The surface of this acyl carrier protein from Phyllobacteriaceae poses a mixed chemical problem: greasy helix side chains lie beside acidic groups and exposed loop backbone. A nanobody has to cover the former without stripping water from the latter and leaving them unpaired.

Target: MNAIDNARRIVAEATHTPLDQLPEEAGVDTLESWDSIAHVNIILAVEEASQTQLTPEAIVSIVSVRTIAEILDGKTGSND

Starting nanobody: QVQLQESGGGLVQAGGSLRLSCAASGSGYVILDTGWYRQAPGKEREQVAGILFSGRTNYADSVKGRFTISRDNDTVYLQMNSLKPEDTAVYYCAAVAYNYRLRERPTRYWGQGTQVTVSS

The two are predicted to dock like this:
Amino acid sequence: MNAIDNARRIVAEATHTPLDQLPEEAGVDTLESWDSIAHVNIILAVEEASQTQLTPEAIVSIVSVRTIAEILDGKTGSND
Amino acid sequence: QVQLQESGGGLVQAGGSLRLSCAASGSGYVILDTGWYRQAPGKEREQVAGILFSGRTNYADSVKGRFTISRDNDTVYLQMNSLKPEDTAVYYCAAVAYNYRLRERPTRYWGQGTQVTVSS
């Protein structure tokens, strides 16, 4: 399962959103159900999936399926 | 523990302005949602303005167009313009914070409040 699909599953579970409504740009701007509680559940799921502990900067930078996938691929922020 | 310290309250004439500030401190926490609440004597505490961790803002109908919430890192502000006597209340800063070291459920923290008094 690729990083985008893993990210979509994490968001779907935390926000109670069907997978078919979660393209890679889905995020805090498009999902009102992505509140602070859902955000923490996403953080915990990402840490488990990546076997890492996220920095406070990474925690606040998670805003979309794409940003989660970048973390799961071993990237921690924006690339060029 | 997150500590929230409000400042900027005071006495102002109707039609005037005040700017409230709230500084959050506490190692091991990420501040997520923030907001301002107020409580007048004999009334329940009500949310005045909020800013979500996404940057999205919300306002009570009674203050729309007059109050503006903003945030710079762990400091949150409330610009209050065109103040009315009915805005007289104790104003509280609130923040939802996540302890990324203990990885516990996020908790809402409150400041001790700052008095705003608007005279006619």

Every structure and effect here comes from prediction, with no binding experiment behind it. Numbering runs sequentially along each chain, not by an antibody scheme. Each step mutates the template, meaning the best nanobody so far.

## Step 1: position 54

The mutation p.Ser54Leu replaces a CDR2 serine resting against target Val28. It is predicted to weaken binding greatly and is dropped. Leucine meets the same valine and finds no new partner, so the contacts leave the loss unexplained.

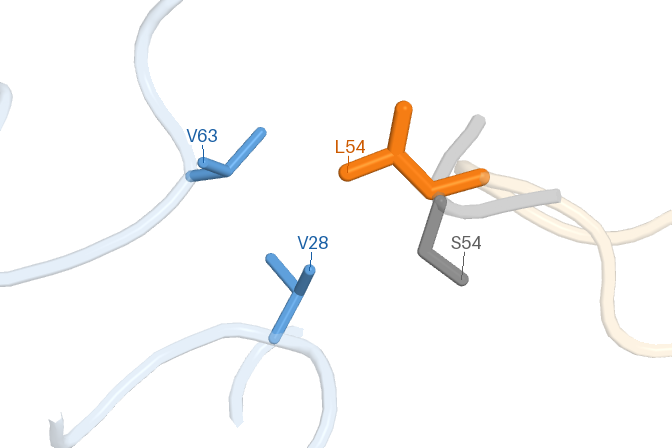
Close-up of p.Ser54Leu near Val28 and Val63, with the old side chain gray, the new one orange and target residues blue. Each close-up shows one of several predicted models, with close polar atoms joined by dashes; the description keeps to bonds found in a majority of the models.

## Step 2: position 106

In CDR3, Pro106 lies against target Ile37 and Val40. With p.Pro106Ile, the nanobody is predicted to bind worse, so proline stays. Isoleucine reaches only Val40, suggesting that covering Ile37 matters.

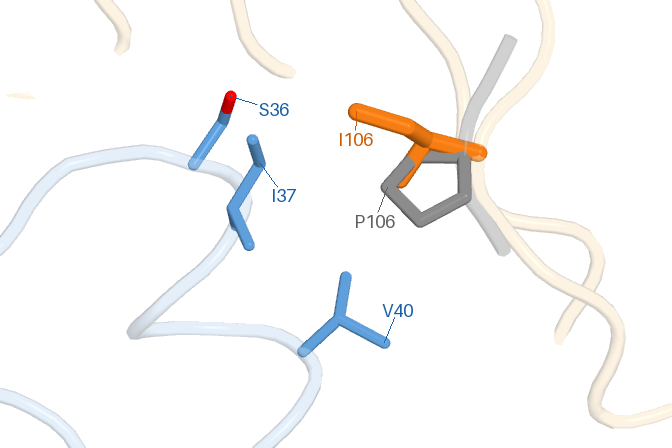
The p.Pro106Ile site with target Ser36, Ile37 and Val40.

## Step 3: position 106 again

Next, p.Pro106Leu replaces the same proline on target Ile37 and Val40. Predicted binding is essentially unchanged, and the template stands. Leucine covers both and adds target Ser36, so the proline ring itself seems dispensable.

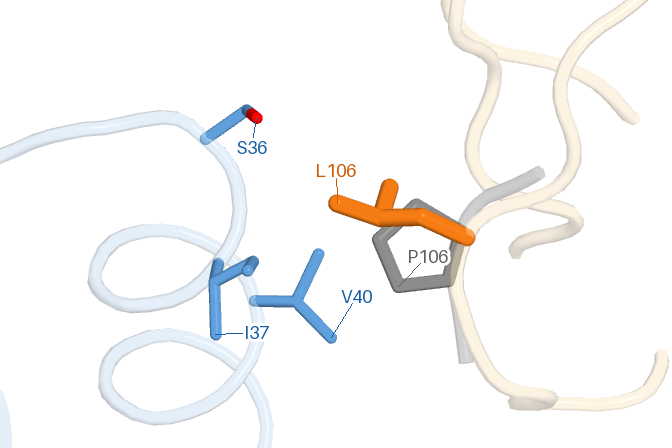
Target Ser36, Ile37 and Val40 around p.Pro106Leu.

## Step 4: positions 96 and 100

Two CDR3 mutations come together, p.Val96Ala and p.Tyr100Ala. Val96 grazes target Ser36, while Tyr100 covers target Pro56 and Ile59 and hydrogen-bonds through its backbone to target Gln53. The pair is predicted to bind far worse and is discarded. No reliable placement of the nanobody emerges. Losing the tyrosine ring is a plausible cause, though neither mutation is tested alone.

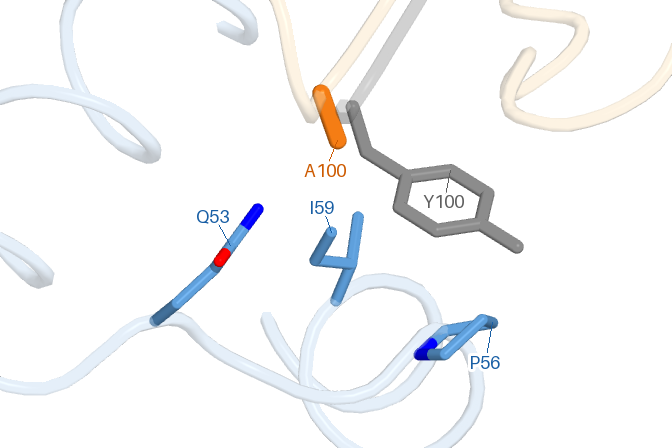
Close-up of p.Tyr100Ala with target Gln53, Pro56 and Ile59.

## Step 5: position 33

Asp33 in CDR1 hydrogen-bonds to target Ser36, and p.Asp33Asn makes it a neutral amide. This is predicted to weaken binding sharply, so aspartate remains. The model cannot settle on a bound arrangement. Since the two side chains are similar in shape, the carboxylate, a stronger hydrogen-bond acceptor, is probably what counts.

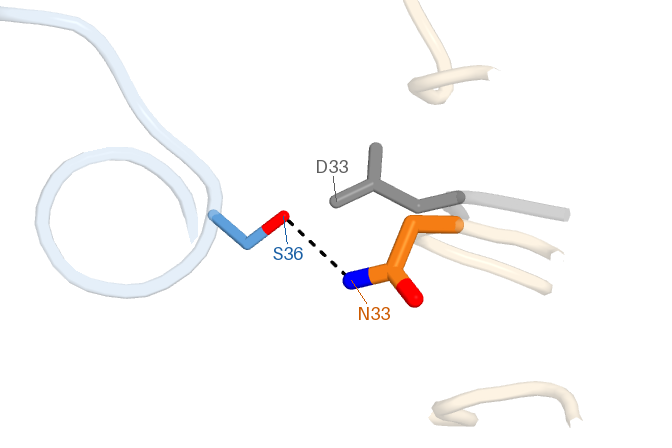
The p.Asp33Asn mutation beside target Ser36.

## Step 6: position 54 again

Here p.Ser54Trp replaces the serine next to target Val28. It is predicted to strengthen binding and enters the template. Tryptophan keeps Val28 and hydrogen-bonds to target Asp29, although nanobody Phe53 leaves target Asp35 and Ser36. A broad ring with a polar NH may suit this partly acidic loop in a way that leucine cannot.

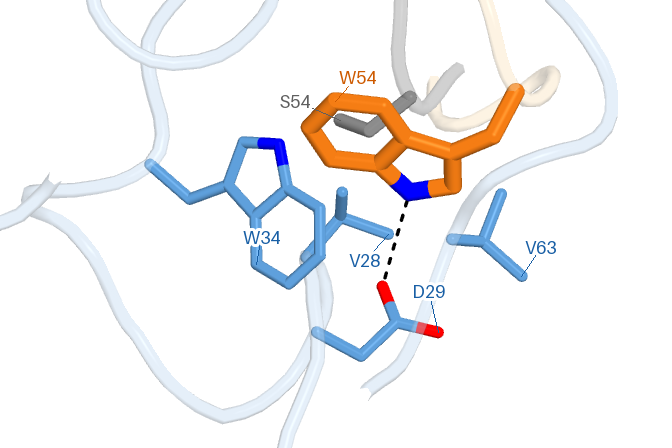
Target Val28, Asp29, Trp34 and Val63 around p.Ser54Trp.

## Step 7: position 52

The mutation p.Leu52Phe alters a CDR2 residue with no consistent target contact. The result is predicted to bind better and becomes the template. Phenylalanine lies against target Asp35. Nanobody Trp54 trades its Asp29 hydrogen bond for packing against target Trp34 and Asp35, and nanobody Arg56 bonds to the backbone of target Leu31. The gain may come from CDR2 seating more closely as a whole.

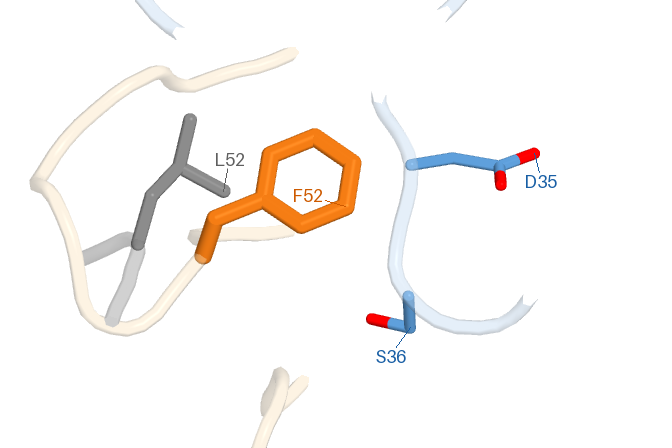
Close-up of p.Leu52Phe with target Asp35 and Ser36.

## Step 8: position 53

Nanobody Phe53 now sits against target His39 and Val60. Predicted binding is far worse with p.Phe53Leu, which is not kept. Leucine retains Val60 but loses His39, and new contacts from nanobody Trp54 and Tyr98 do not compensate. It probably lacks the reach and flat face to span both residues.

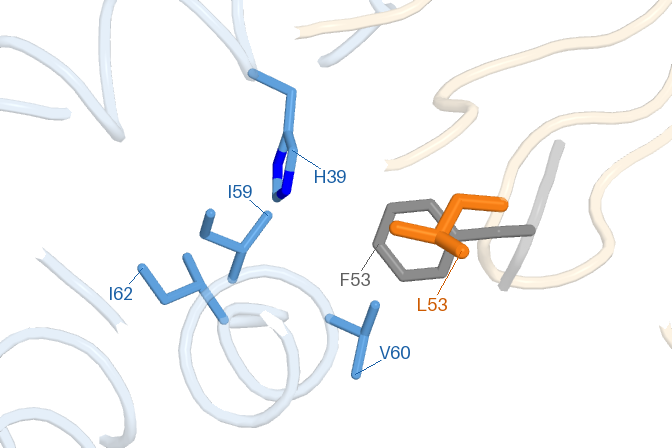
The p.Phe53Leu site with target His39, Ile59, Val60 and Ile62.

## Step 9: positions 32 and 98

This step combines p.Leu32Tyr, at a CDR1 residue touching target Ser36, with p.Tyr98Ser, at a CDR3 residue covering target Val40 and Ile59. Together they are predicted to weaken binding greatly and are rejected. Tyr32 extends to target His39 and Val40, while Ser98 only brushes Val40. The nanobody shifts, pulling its Phe52 and Trp54 off target Asp35, and Trp54 off target Trp34. Either added bulk or lost hydrophobic cover could be responsible.

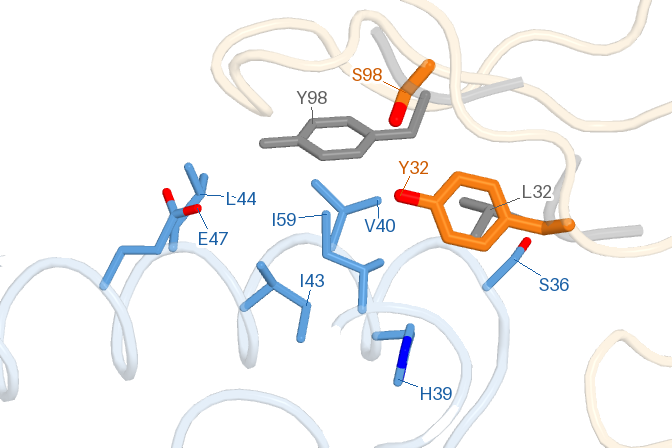
The mutations p.Leu32Tyr and p.Tyr98Ser among target Ser36, His39, Val40, Ile43 and Ile59.

## Step 10: positions 54 and 103

Nanobody Trp54 contacts target Val28, Trp34 and Asp35, and nanobody Arg103 forms a salt bridge with target Glu47. Combining p.Trp54Asn and p.Arg103Ser is predicted to weaken binding severely, leaving the template as it is. Asn54 keeps only Val28, and Ser103 offers Glu47 a neutral hydrogen bond. Despite extra CDR3 contacts elsewhere, lost ring surface, lost charge pairing or both probably dominate.

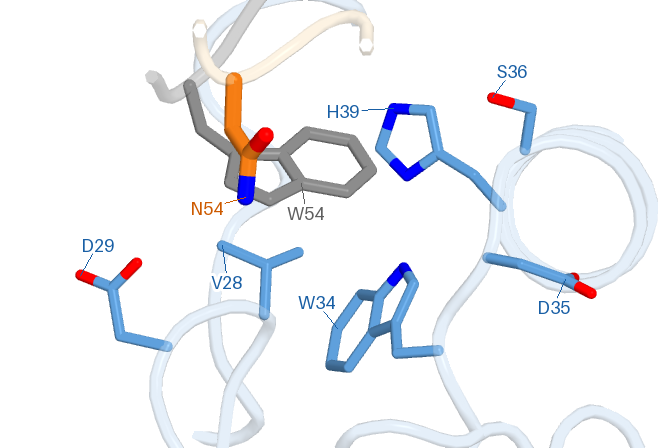
Close-up of p.Trp54Asn with target Val28, Trp34, Asp35 and their neighbors.

## Step 11: positions 33 and 105

The mutation p.Asp33Glu lengthens the acid bonded to target Ser36, while p.Arg105Gly removes a CDR3 side chain with no lasting target contact. This nanobody is predicted to bind better, and both mutations carry forward. Glu33 keeps the hydrogen bond and Gly105 skims target Val40. Nanobody Tyr98 gains target Ile43 as Tyr100 releases target Ile59. A longer acid or a more flexible CDR3 might help, but their shares cannot be separated.

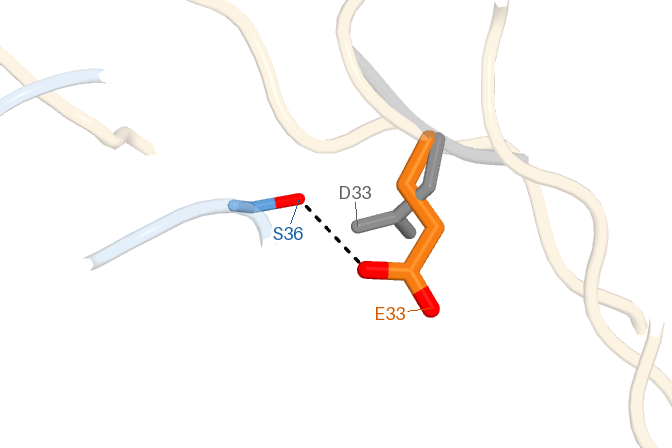
Target Ser36 beside p.Asp33Glu.

## Step 12: position 56

In CDR2, p.Arg56Lys replaces an arginine that leans on target Glu32 and hydrogen-bonds to the backbone of target Val28, Leu31, Glu32 and Trp34. Predicted binding holds about level, and arginine stays. Lysine merely grazes Val28 and Glu32, and nanobody Trp54 loses target Asp35. Perhaps positive charge near this acidic loop matters more than the individual bonds.

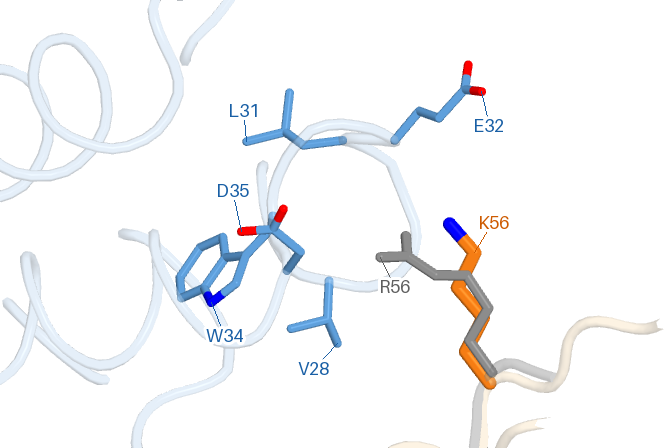
The p.Arg56Lys site with target Val28, Leu31, Glu32, Trp34 and Asp35.

## Step 13: position 96

Nanobody Val96 only skirts target Ser36. The mutation p.Val96Gln makes little predicted difference and is not adopted. Glutamine is just as peripheral, which may explain the tolerance, though nanobody Arg103 gains target Leu44 and Pro106 gains target Ser36.

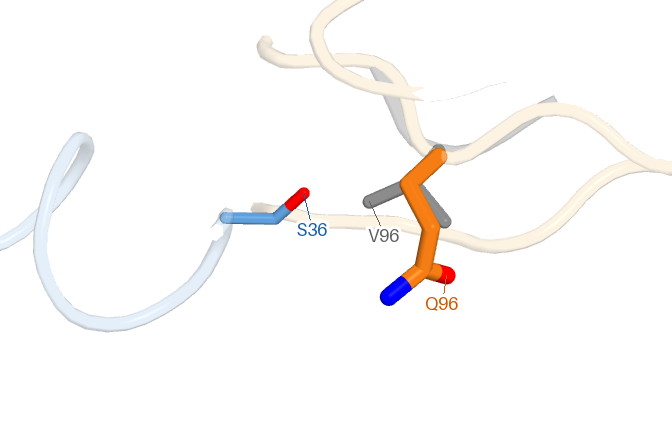
Close-up of p.Val96Gln with target Ser36.

## Step 14: position 53 again

With p.Phe53His, imidazole replaces the phenyl ring against target His39 and Val60. The variant is predicted to bind worse and is set aside. Like leucine, histidine holds only Val60, so a small ring apparently cannot bridge to His39.

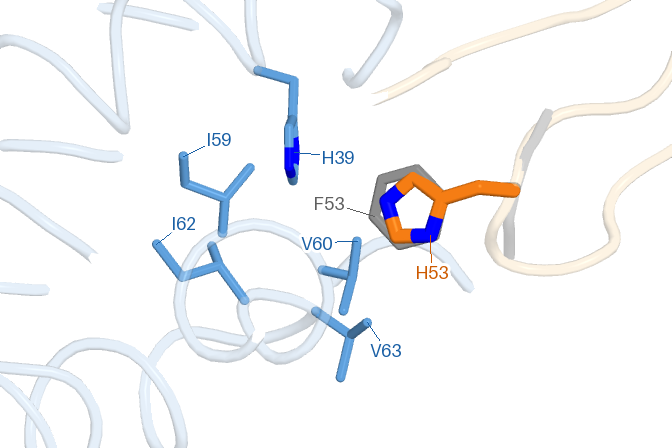
Target His39, Ile59, Val60, Ile62 and Val63 around p.Phe53His.

## Step 15: positions 98 and 100

Nanobody Tyr98 covers target Val40, Ile43 and Ile59, while Tyr100 meets target Pro56 and Gln53. Introducing p.Tyr98His and p.Tyr100Asp is predicted to weaken binding greatly, so both tyrosines remain. His98 touches only Ile43, and Asp100 keeps the backbone bond to Gln53 but loses Pro56. The salt bridge from nanobody Arg103 to target Glu47 also breaks. Smaller, more polar side chains likely cover this greasy patch poorly, though the blame cannot be divided.

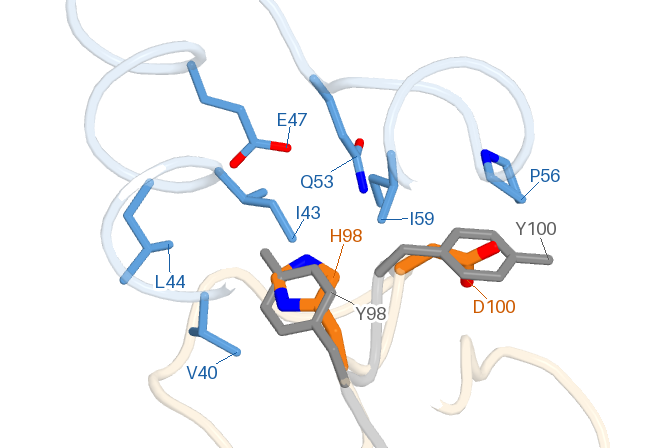
The mutations p.Tyr98His and p.Tyr100Asp with target Val40, Ile43, Glu47, Gln53, Pro56 and Ile59.

## Step 16: a larger ring at 53

The mutation p.Phe53Trp enlarges the ring against target His39 and Val60. Predicted binding is about the same, and the template keeps phenylalanine. Tryptophan retains both partners, adds target Val28 and Trp34, and bonds to the backbone of target Ile62. Nanobody Trp54 and Arg56 engage target Asp29, but Phe52 and Trp54 lose their packing on the target's Trp34–Asp35 stretch. Gains and losses seem to cancel.

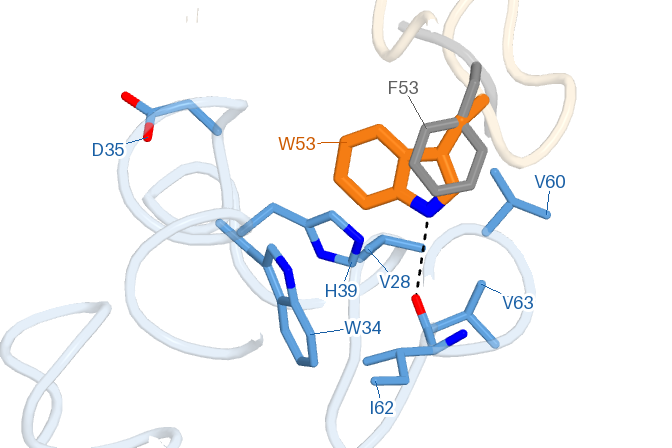
Close-up of p.Phe53Trp with target Val28, Trp34, His39, Val60 and Ile62.

## Step 17: positions 30 and 56

Here p.Val30Pro alters a CDR1 residue against target Pro56 and Ile59, and p.Arg56Tyr replaces the arginine bonded to the target's loop backbone. The combination is predicted to bind much worse and is dropped. Pro30 keeps both partners, whereas Tyr56 moves to target Asp29, packing against it and bonding to its backbone. Lost positive charge would fit the lysine result, but proline could also strain CDR1.

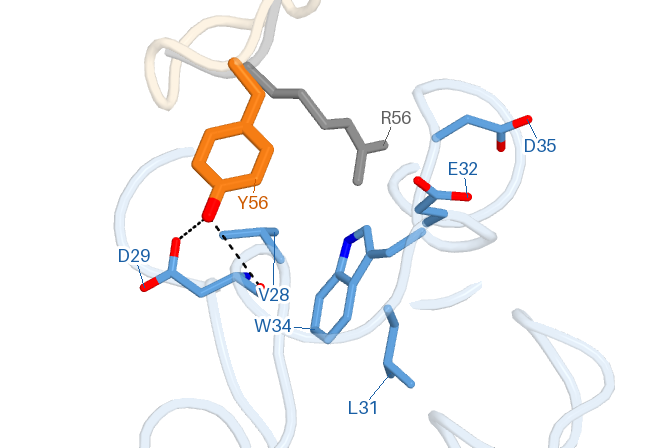
The p.Arg56Tyr site with target Val28, Asp29, Leu31, Glu32, Trp34 and Asp35.

## Step 18: positions 52 and 53

The pair p.Phe52Val and p.Phe53Met replaces the rings on target Asp35 and on target His39 and Val60, respectively. A large loss of binding is predicted, and neither is kept. Met53 preserves both contacts, but Val52 has no stable partner, and nanobody Arg56 lets go of target Leu31 and Glu32. This echoes step 7 in reverse, suggesting that Phe52 supports the loop, although methionine may contribute to the loss.

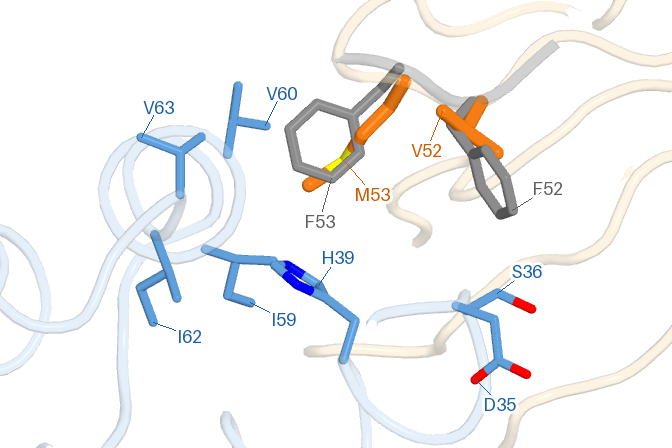
The mutations p.Phe52Val and p.Phe53Met among target Asp35, Ser36, His39 and Val60.

## What the target wants

The best design is the template from step 11, carrying p.Asp33Glu, p.Leu52Phe, p.Ser54Trp and p.Arg105Gly. Its interface is modelled with confidence, and it is predicted to bind far better than the starting nanobody.

Final nanobody: QVQLQESGGGLVQAGGSLRLSCAASGSGYVILETGWYRQAPGKEREQVAGIFFWGRTNYADSVKGRFTISRDNDTVYLQMNSLKPEDTAVYYCAAVAYNYRLREGPTRYWGQGTQVTVSS

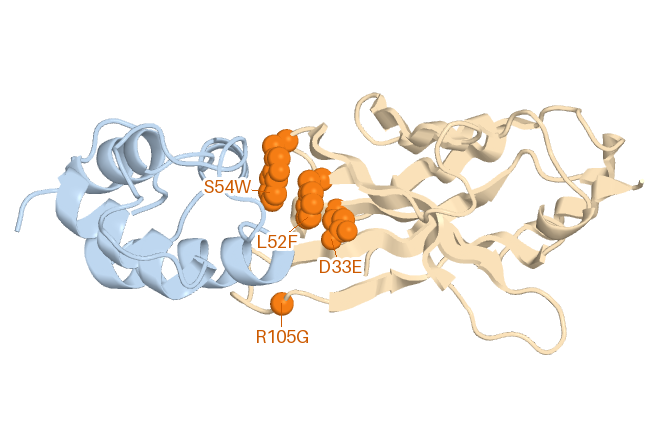
The whole final complex, with the target pale blue, the nanobody pale orange and side chains that differ from the start as orange spheres.

The predictions favor an aromatic CDR2: Phe52 against target Asp35, phenylalanine or tryptophan at 53 spanning target His39 and Val60, and Trp54 over target Val28, Trp34 and Asp35. They also favor an acid at nanobody position 33 facing target Ser36, and proline or leucine at 106 covering target Ile37 and Val40. Arginine and lysine fare alike at 56, beside the target's acidic loop.

Evidence from paired mutations, and so less certain, favors keeping nanobody Tyr98 and Tyr100 over target Val40, Ile43, Pro56 and Ile59, and Arg103 opposite target Glu47. The predictions argue against neutralizing position 33, shrinking the interface aromatics, or assuming that added contacts alone make a better design.